Fitting a nanobody to an acidic, partly greasy face of a Deinococcus barstar family protein

How can one small protein surface satisfy both acid and grease? The target is a barstar family protein from Deinococcus, a relative of the barstar that inhibits the ribonuclease barnase. The site studied here sets a helix carrying E35, D38 and E42 beside the exposed hydrophobic residues F39 and V43. Next to the helix run strand residues V22, V23, V24 and T25, and nearby loops add D17, P27 and W71. A binder has to cover the hydrophobic parts without burying acids that lack a partner.

The target sequence is: MRLDDLVTFTDTPDLMDRPDRVVVTIPKQVTTLAELYDFYGEVLGRERYFGRNSAAFVDCLTNPERHATSWQEIVVWHPSLPHMGKRAVRRYFGDLLFALRRVHEIRGRSPSFPLRIRVVFRAGTRQQLVRWSQSELRWLGIDH

The binder is a nanobody, which mainly uses three loops, CDR1, CDR2 and CDR3. Its residues are numbered sequentially along the chain, not by an antibody scheme. The starting sequence is: EVQLVESGGGLVQAGGSLRLSCVASGITSRTNQLAWYRQPPGNERDWVATILGSKKLYADSVKGRFTVSRDNAKNTLYLQMNSLEPEDTATYYCWDAIFEIWGQGTLVTVSS

A model of the two together, with the target as the first chain:
């Protein structure tokens, strides 16, 4: 599994909304992982109390029954890394990789998985994310 | 050059209301995502509310008390704040996702 199969790094993202597709931008001034995860829960249309932690975030991304939204595709755009500090950014990226790998595996077995979630970062962030996340990439068996 | 200018902040007693405005100076394209953030004194900037297309999204701490809206004819984003609490004391900022810019902020002080 290659990193670029799970996450897109580009300077030319397609940011056009459509009736079935929405683009959500994460500003760099997001300061805590908990707030970021609360925001994700809101975007995905959570129906009930949503834990602001890694387990709740991963569950939300990997369980299509938790997606209460009319969109068929959600693009999460990061024009820069959130200013949460290295540890929180590393945890966020690790949680993303874990969840998106699970979604990729689920879609391989069930092509009717209804929501496509595409995570996109500006190209210049790739090197730093890879440098910070070496242990997560190794643990997950993700080539980069 | 595009700038965002917040206004409407001030001193208000707990339980009171304020309406914040964020006016774009210069021409902004039709931005699909506009947001309010706030920075309490001595703390980091926190998400408050977002307009995302036709959807309005709120942080748990403000749900039911705050309402975000926009007037595209006036290039203005609004935040109606009701049932204010001292914990709402902060500098409030608007943010435009297309231009990736912030306003300079407007201070809201809620006294007990």
């Amino acid at each position: 599994m290659r990193l670029d199969d799970l996450v897109t790094f580009t300077d030319t993202p397609d940011l056009m909304d459509r009736p079935d597709r929405v683009v959500v931008t994460i500003p760099k001034q997001v300061t805590t992982l908990a707030e970021l995860y609360d925001f994700y829960g809101e975007v995905l249309g959570r129906e009930r109390y949503f834990g602001r932690n890694s387990a709740a975030f991963v569950d939300c991304l990997t369980n299509p029954e938790r997606h209460a939204t009319s969109w068929q595709e959600i693009v999460v755009w990061h024009p820069s890394l959130p200013h949460m500090g290295k540890r929180a950014v590393r945890r966020y990226f690790g949680d993303l990789l874990f969840a998106l790998r699970r979604v990729h595996e689920i879609r391989g077995r069930s092509p009717s998985f209804p929501l496509r979630i595409r995570v996109v970062f500006r190209a210049g962030t790739r090197q730093q994310l890879v440098r910070w996340s070496q242990s997560e990439l190794r643990w997950l068996g993700i080539d980069h | 050059e595009v700038q965002l200018v917040e206004s409407g902040g001030g001193l208000v007693q707990a339980g009171g209301s304020l309406r914040l405005s964020c006016v774009a100076s210069g021409i902004t394209s039709r931005t699909n995502q506009l947001a309010w953030y706030r920075q309490p004194p001595g703390n980091e900037r926190d998400w408050v509310a977002t307009i995302l297309g036709s959807k309005k999204l709120y942080a748990d701490s403000v749900k039911g008390r705050f309402t975000v809206s926009r007037d595209n004819a006036k290039n203005t984003l609004y935040l109606q704040m009701n049932s204010l609490e001292p914990e709402d004391t902060a500098t409030y900022y608007c943010w435009d996702a297309i231009f990736e810019i912030w306003g300079q902020g407007t201070l809201v002080t809620v006294s007990s």

Structures and outcomes alike are computed, not measured: each verdict on binding reflects how a structure prediction model rates that variant's interface.

In the starting design, L57 in CDR2 lightly touches target F39, E42 and V43. In CDR3, A97 packs against T25, while E100 lies on P79 and forms a salt bridge with R122. What happens with L57I, A97N and E100F together? The trio is predicted to be harmful relative to the parent sequence, which stays in place. The model finds no trustworthy placement for the new side chains. One likely factor is that F100 has no charge to offer R122, but the three mutations are not separated.

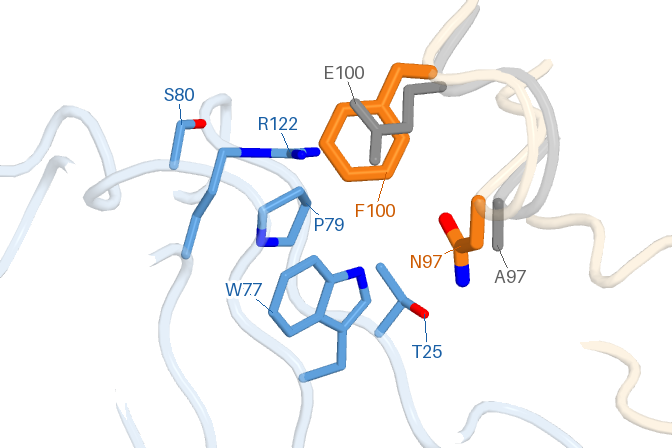
Close-up of E100F and A97N laid onto the earlier design's pose, with the old side chains gray, the new ones orange and target residues T25, W77, P79, S80 and R122 blue. Throughout, dashed lines are the polar contacts of just the one model drawn; the text follows the consensus of the predictions, so the two can differ.

Suppose the same parent sequence instead takes L57H, A59Y and E100L. A59, also in CDR2, only grazes target D38, and the other two positions have the contacts just described. Does this set do better? It is predicted to be harmful, so the parent sequence is kept. Again no reliable pose emerges. Leucine at 100 is greasy but uncharged, so the lost pairing with R122 may contribute, though H57 and Y59 could matter just as much.

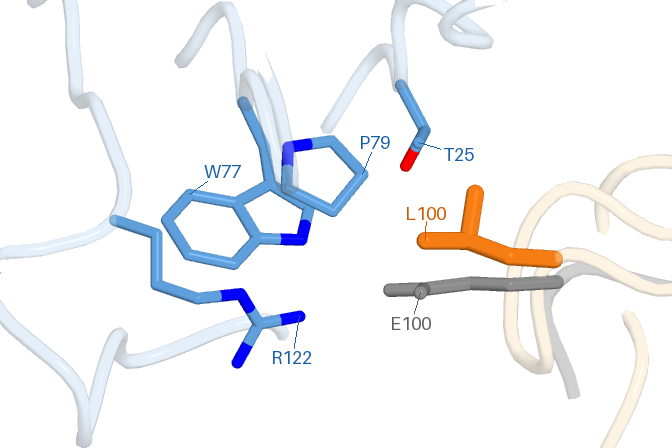
Close-up of E100L laid onto the earlier design's pose, with target residues T25, W77, P79 and R122.

Now keep E100L but pair it with Y58G. Y58 is a CDR2 residue whose ring makes slight contact with target E42, and glycine removes that side chain entirely. Can the interface spare it? This design, too, is predicted to be harmful against the parent sequence, which remains unchanged. The model cannot place either new residue with confidence. The missing negative charge opposite R122 is again a plausible reason, but the loss of the tyrosine is not ruled out.

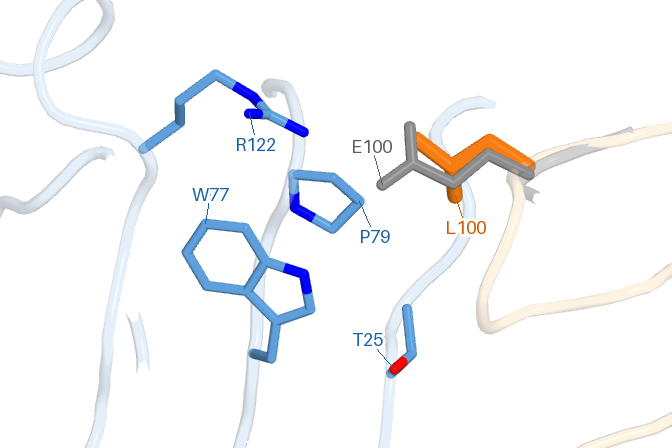
Close-up of E100L laid onto the earlier design's pose, with target residues T25, W77, P79 and R122.

Turn to CDR1. In the parent sequence, N32 hydrogen-bonds to target D17 and packs against it, while the side chain of Q33 hydrogen-bonds to the backbone of T25 and rests on that residue. Would larger aromatic groups, N32Y and Q33W, grip more firmly? The pair is predicted to be harmful, and the parent sequence carries on. Neither ring gets a dependable position. Both replacements are much bulkier than the polar side chains they displace, which may not suit spots already in close contact.

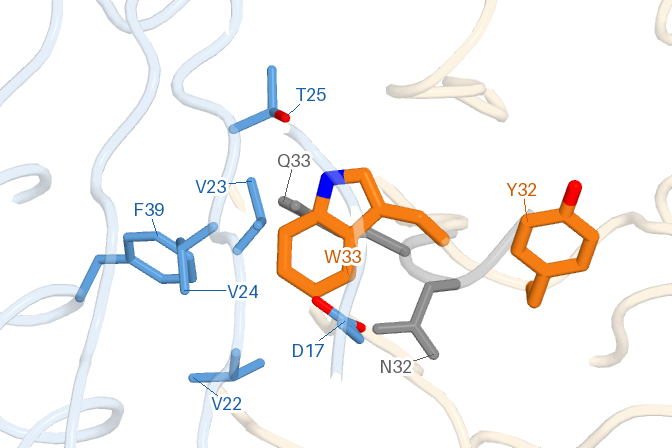
Close-up of N32Y and Q33W laid onto the earlier design's pose, with target residues D17, V22, V23, V24, T25 and F39.

W95 in CDR3 spreads over target T25 and P27. What if it becomes isoleucine, W95I, while L57H places a polar ring near F39, E42 and V43? The combination is predicted to be harmful, and the parent sequence is retained. No firm pose survives to show new contacts. Isoleucine is hydrophobic but smaller than tryptophan, so it probably covers less of T25 and P27. How much L57H adds to the damage is unknown.

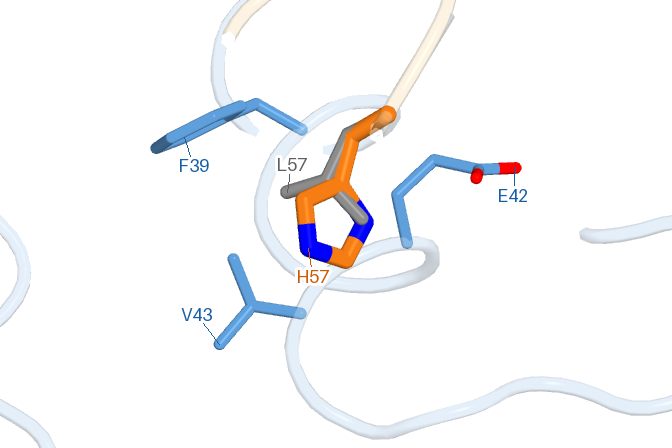
Close-up of L57H laid onto the earlier design's pose, with target residues F39, E42 and V43.

Consider a gentler change at 33: Q33N keeps the amide group but shortens the side chain. It arrives with L57P, which puts a rigid proline in CDR2 where leucine lightly meets the helix. Is keeping the amide enough? The design is predicted to be harmful, so the parent sequence stands. The shorter N33 may fail to reach the T25 backbone as Q33 does, but the model offers no confident placement to confirm it, and proline may be to blame instead.

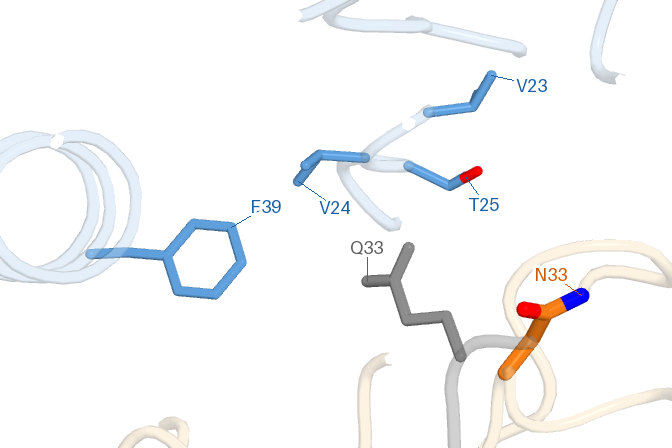
Close-up of Q33N laid onto the earlier design's pose, with target residues V23, V24, T25 and F39.

What if the charge at 100 is reversed? E100R replaces the acid that pairs with target R122, and A59Y adds a large ring where alanine just meets D38. This design is predicted to be harmful compared with the parent sequence, which is not replaced. The interface is no longer confidently modelled. Arginine facing arginine should repel, a simple candidate explanation, although Y59 is present as well.

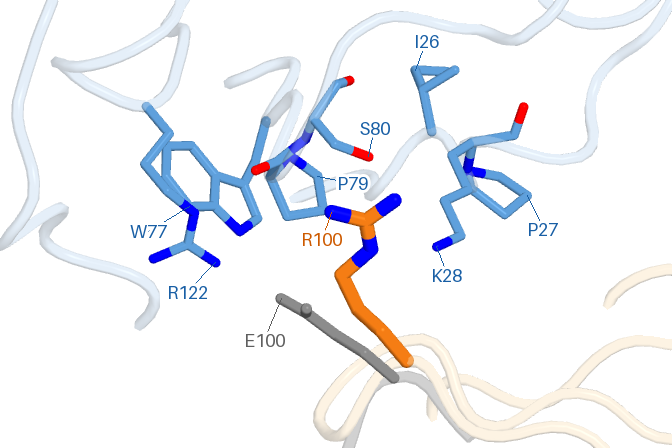
Close-up of E100R laid onto the earlier design's pose, with target residues I26, P27, K28, W77, P79, S80 and R122.

Since the site is rich in acid, try two lysines: N32K beside target D17, and L57K near E42. Does positive charge pay off? The pair is predicted to be harmful, and the parent sequence is still the one to beat. Charge alone would favor both lysines, so the old contacts do not explain this result, and the new side chains have no reliable pose to consult.

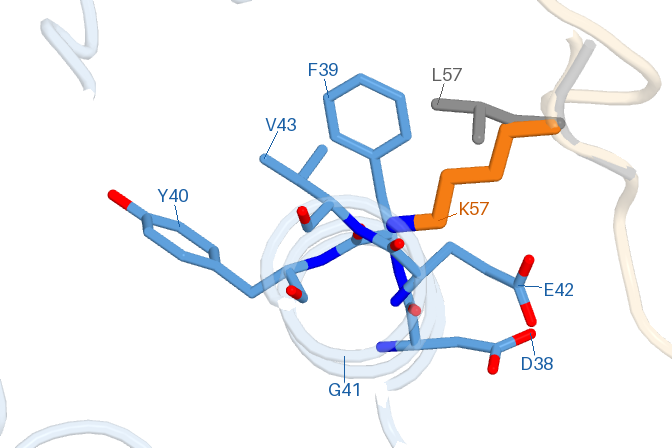
Close-up of L57K laid onto the earlier design's pose, with target residues D38, F39, Y40, G41, E42 and V43.

Next come Q33Y, which swaps the amide bonded to the T25 backbone for a phenol ring, and W95E, which swaps the indole covering T25 and P27 for an acid. Can the strand side tolerate both? They are predicted to be harmful together, leaving the parent sequence as it was. No trusted arrangement appears. A charged glutamate is poorly suited to replace tryptophan's broad nonpolar surface, though Y33 may share the fault.

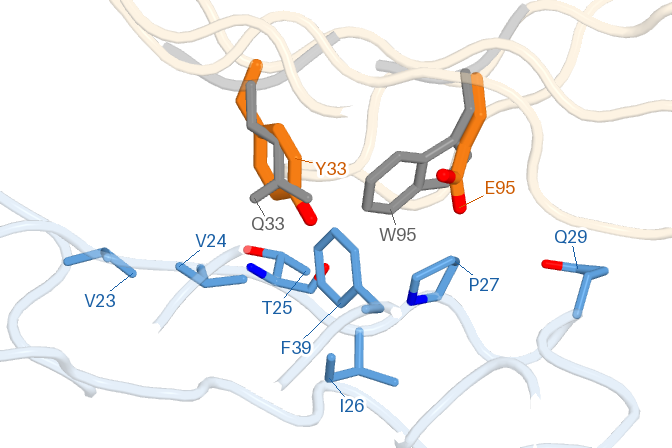
Close-up of Q33Y and W95E laid onto the earlier design's pose, with target residues V23, V24, T25, I26, P27, Q29 and F39.

Now take two residues with no steady target contact: T31 in CDR1 and S54 in CDR2. Can T31N and S54D matter at all? Yes: the pair is predicted to be helpful, and this design becomes the parent sequence. Neither new side chain touches the target steadily, yet the whole pose shifts. L57 now packs on D38 and F39, and W47 reaches P27. Y37 gives up P27, E44 leaves T31, and D46 moves away from the like-charged E35. The direct contacts do not say which mutation causes the shift.

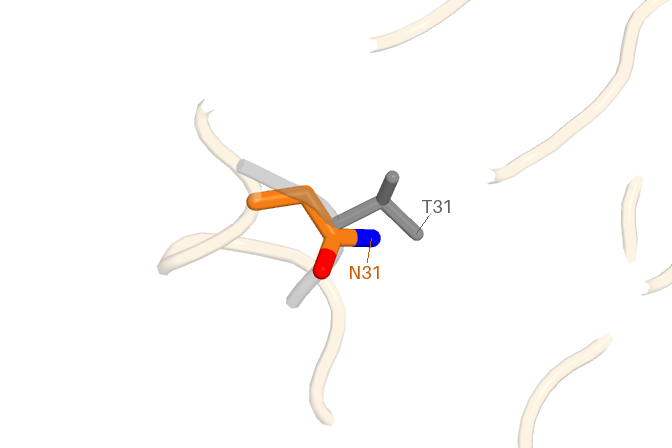
Close-up of T31N, with no target residue close enough to be drawn.

In the new parent sequence, L57 packs firmly on target D38, F39 and E42, and E100 still bridges to R122. Would a bigger hydrophobic group and a shorter acid, L57W with E100D, improve on that? The pair is predicted to be strongly harmful, so the parent sequence holds. The negative charge at 100 is preserved, so charge loss cannot be the reason. Tryptophan's bulk in the now close-packed spot at 57 is a reasonable suspect, but the model shows no dependable pose.

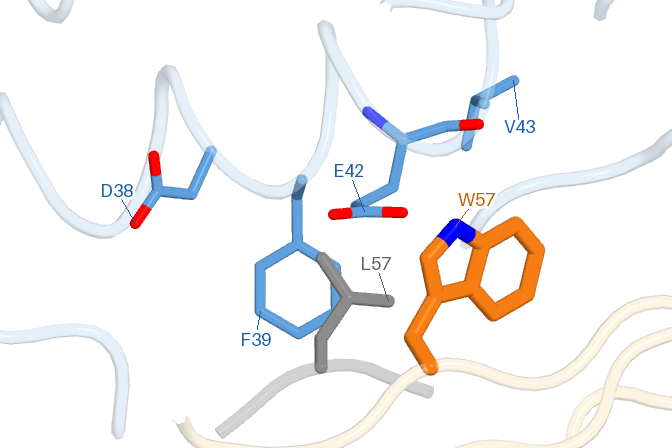
Close-up of L57W, with target residues D38, F39, E42 and V43.

What if 57 becomes acidic instead? L57E is combined with T50I, a change to a CDR2 threonine that packs on target F39. The result is predicted to be strongly harmful, and the parent sequence does not change. Glutamate would sit beside D38 and E42, where like charges should repel. T50I is not tested alone, and confidence in the pose is lost for both residues.

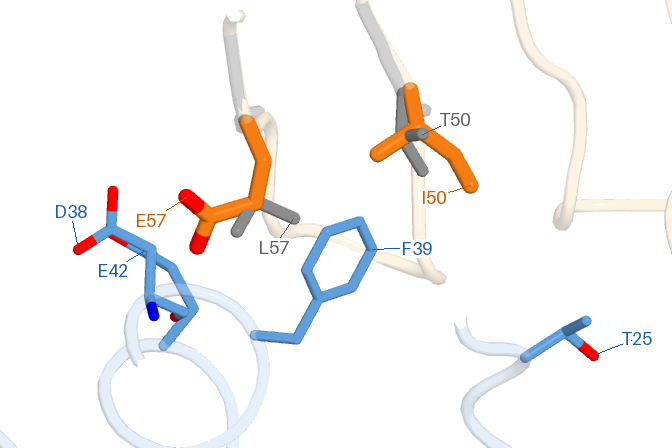
Close-up of L57E and T50I laid onto the earlier design's pose, with target residues T25, D38, F39 and E42.

Try subtler shapes: L52I, at a CDR2 residue packed on target V24, and L57I, along with N32R beside D17. Do these three mutations help? They are predicted to be strongly helpful, and all three enter the parent sequence. I52 still packs on V24, and I57 still covers D38, F39 and E42. R32 contacts D17 through its own backbone instead of the former asparagine contacts. Y37 regains P27 and D60 packs on E35, while A97 loses T25 and E100 loses its bridge to R122. Arginine's positive charge near D17 may help, but the earlier failure with K32 and K57 warns against crediting charge alone.

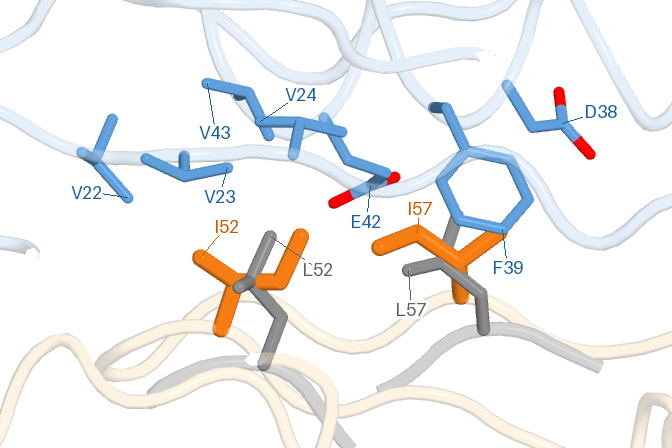
Close-up of L57I and L52I, with target residues V22, V23, V24, D38, F39, E42 and V43.

With that bridge gone, E100 only brushes target L15, W77 and R122, and its neighbor F99 has no steady contact. What do F99S and E100G do to this part of CDR3? The pair is predicted to be helpful, and both mutations are carried forward. Neither new residue holds the target, but R32 now forms a salt bridge with D17, N31 hydrogen-bonds to the backbone of P19, and I98 packs on D17. Y37 loses P27 and W47 loses E35. Perhaps the smaller side chains let nearby residues settle differently.

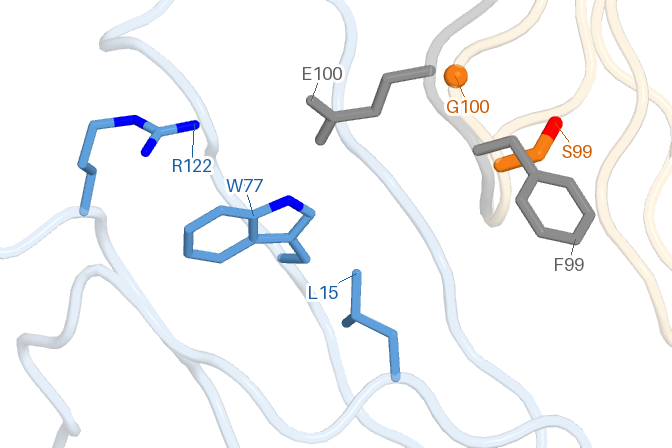
Close-up of E100G and F99S, with target residues L15, W77 and R122.

In this parent sequence, CDR1 residue S29 hydrogen-bonds to target D17, on which I98 packs. Do S29N and I98L tighten the grip? They are predicted to be harmless, with no real gain, so the parent sequence is kept. N29 retains the bond to D17, packs on it, and adds a bond to the backbone of R18; L98 touches both L15 and D17. More contacts do not always mean a better prediction.

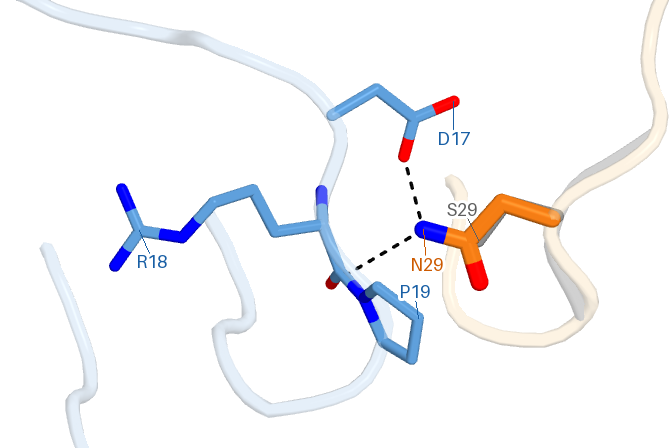
Close-up of S29N, with target residues D17, R18 and P19.

Finally, what if S29 turns greasy, S29L, while I52F enlarges the CDR2 side chain packed on V24? This design is predicted to be strongly harmful, and the parent sequence survives. Leucine's side chain cannot hydrogen-bond to D17 as serine's does, which may be part of the cost. F52 may be too large, but the two are not separated and no confident pose remains.

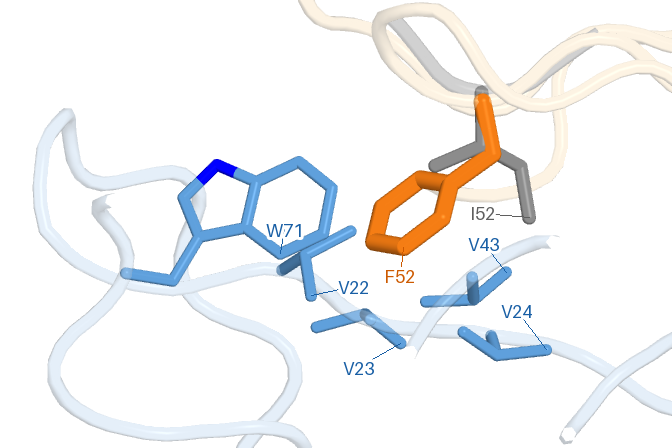
Close-up of I52F laid onto the earlier design's pose, with target residues V22, V23, V24, V43 and W71.

The overall best is therefore the parent sequence that carries T31N, S54D, N32R, L52I, L57I, F99S and E100G. It is predicted to be strongly helpful relative to the starting design. Its sequence is: EVQLVESGGGLVQAGGSLRLSCVASGITSRNRQLAWYRQPPGNERDWVATIIGDKKIYADSVKGRFTVSRDNAKNTLYLQMNSLEPEDTATYYCWDAISGIWGQGTLVTVSS

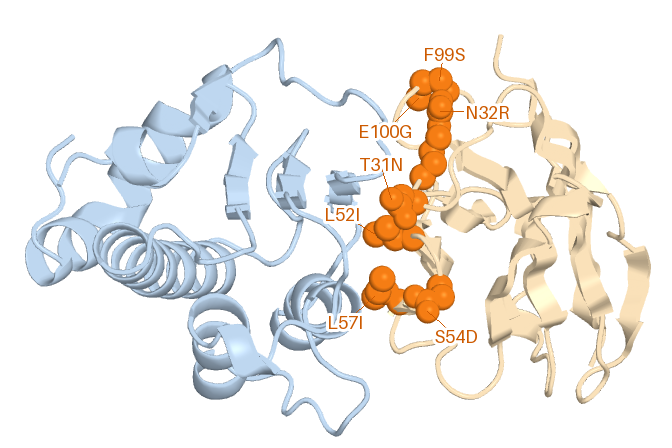
The whole final complex, with the target pale blue, the binder pale orange and the side chains that differ from the start shown as orange spheres.

What does this target want from a binder? The predictions favor a compact hydrophobic residue at 57, against D38, F39 and E42. Isoleucine sits there in the best design, although it also appeared in a harmful trio, so its surroundings matter. Designs with tryptophan, histidine, proline, lysine or glutamate at 57 all fared worse, always with other mutations present. At 52, isoleucine suits V24, while phenylalanine appeared only in a harmful pair.

Around D17, the predictions favor polar or positive partners: R32 forms a salt bridge, and serine or asparagine at 29 can hydrogen-bond. Lysine at 32 failed in company, so positive charge is no guarantee. Q33 and W95 are best left alone, as every design that changed either one was predicted to be harmful. The first offers an amide to the T25 backbone, the second a broad aromatic surface over T25.

At 100, the lesson depends on the pose. Replacing glutamate failed in several combinations while it bridged to R122, yet glycine came in with a helpful pair once that bridge was gone. What to avoid, then, is extra acid near D38 and E42, oversized side chains where packing is already close, and the assumption that a residue without target contact cannot matter.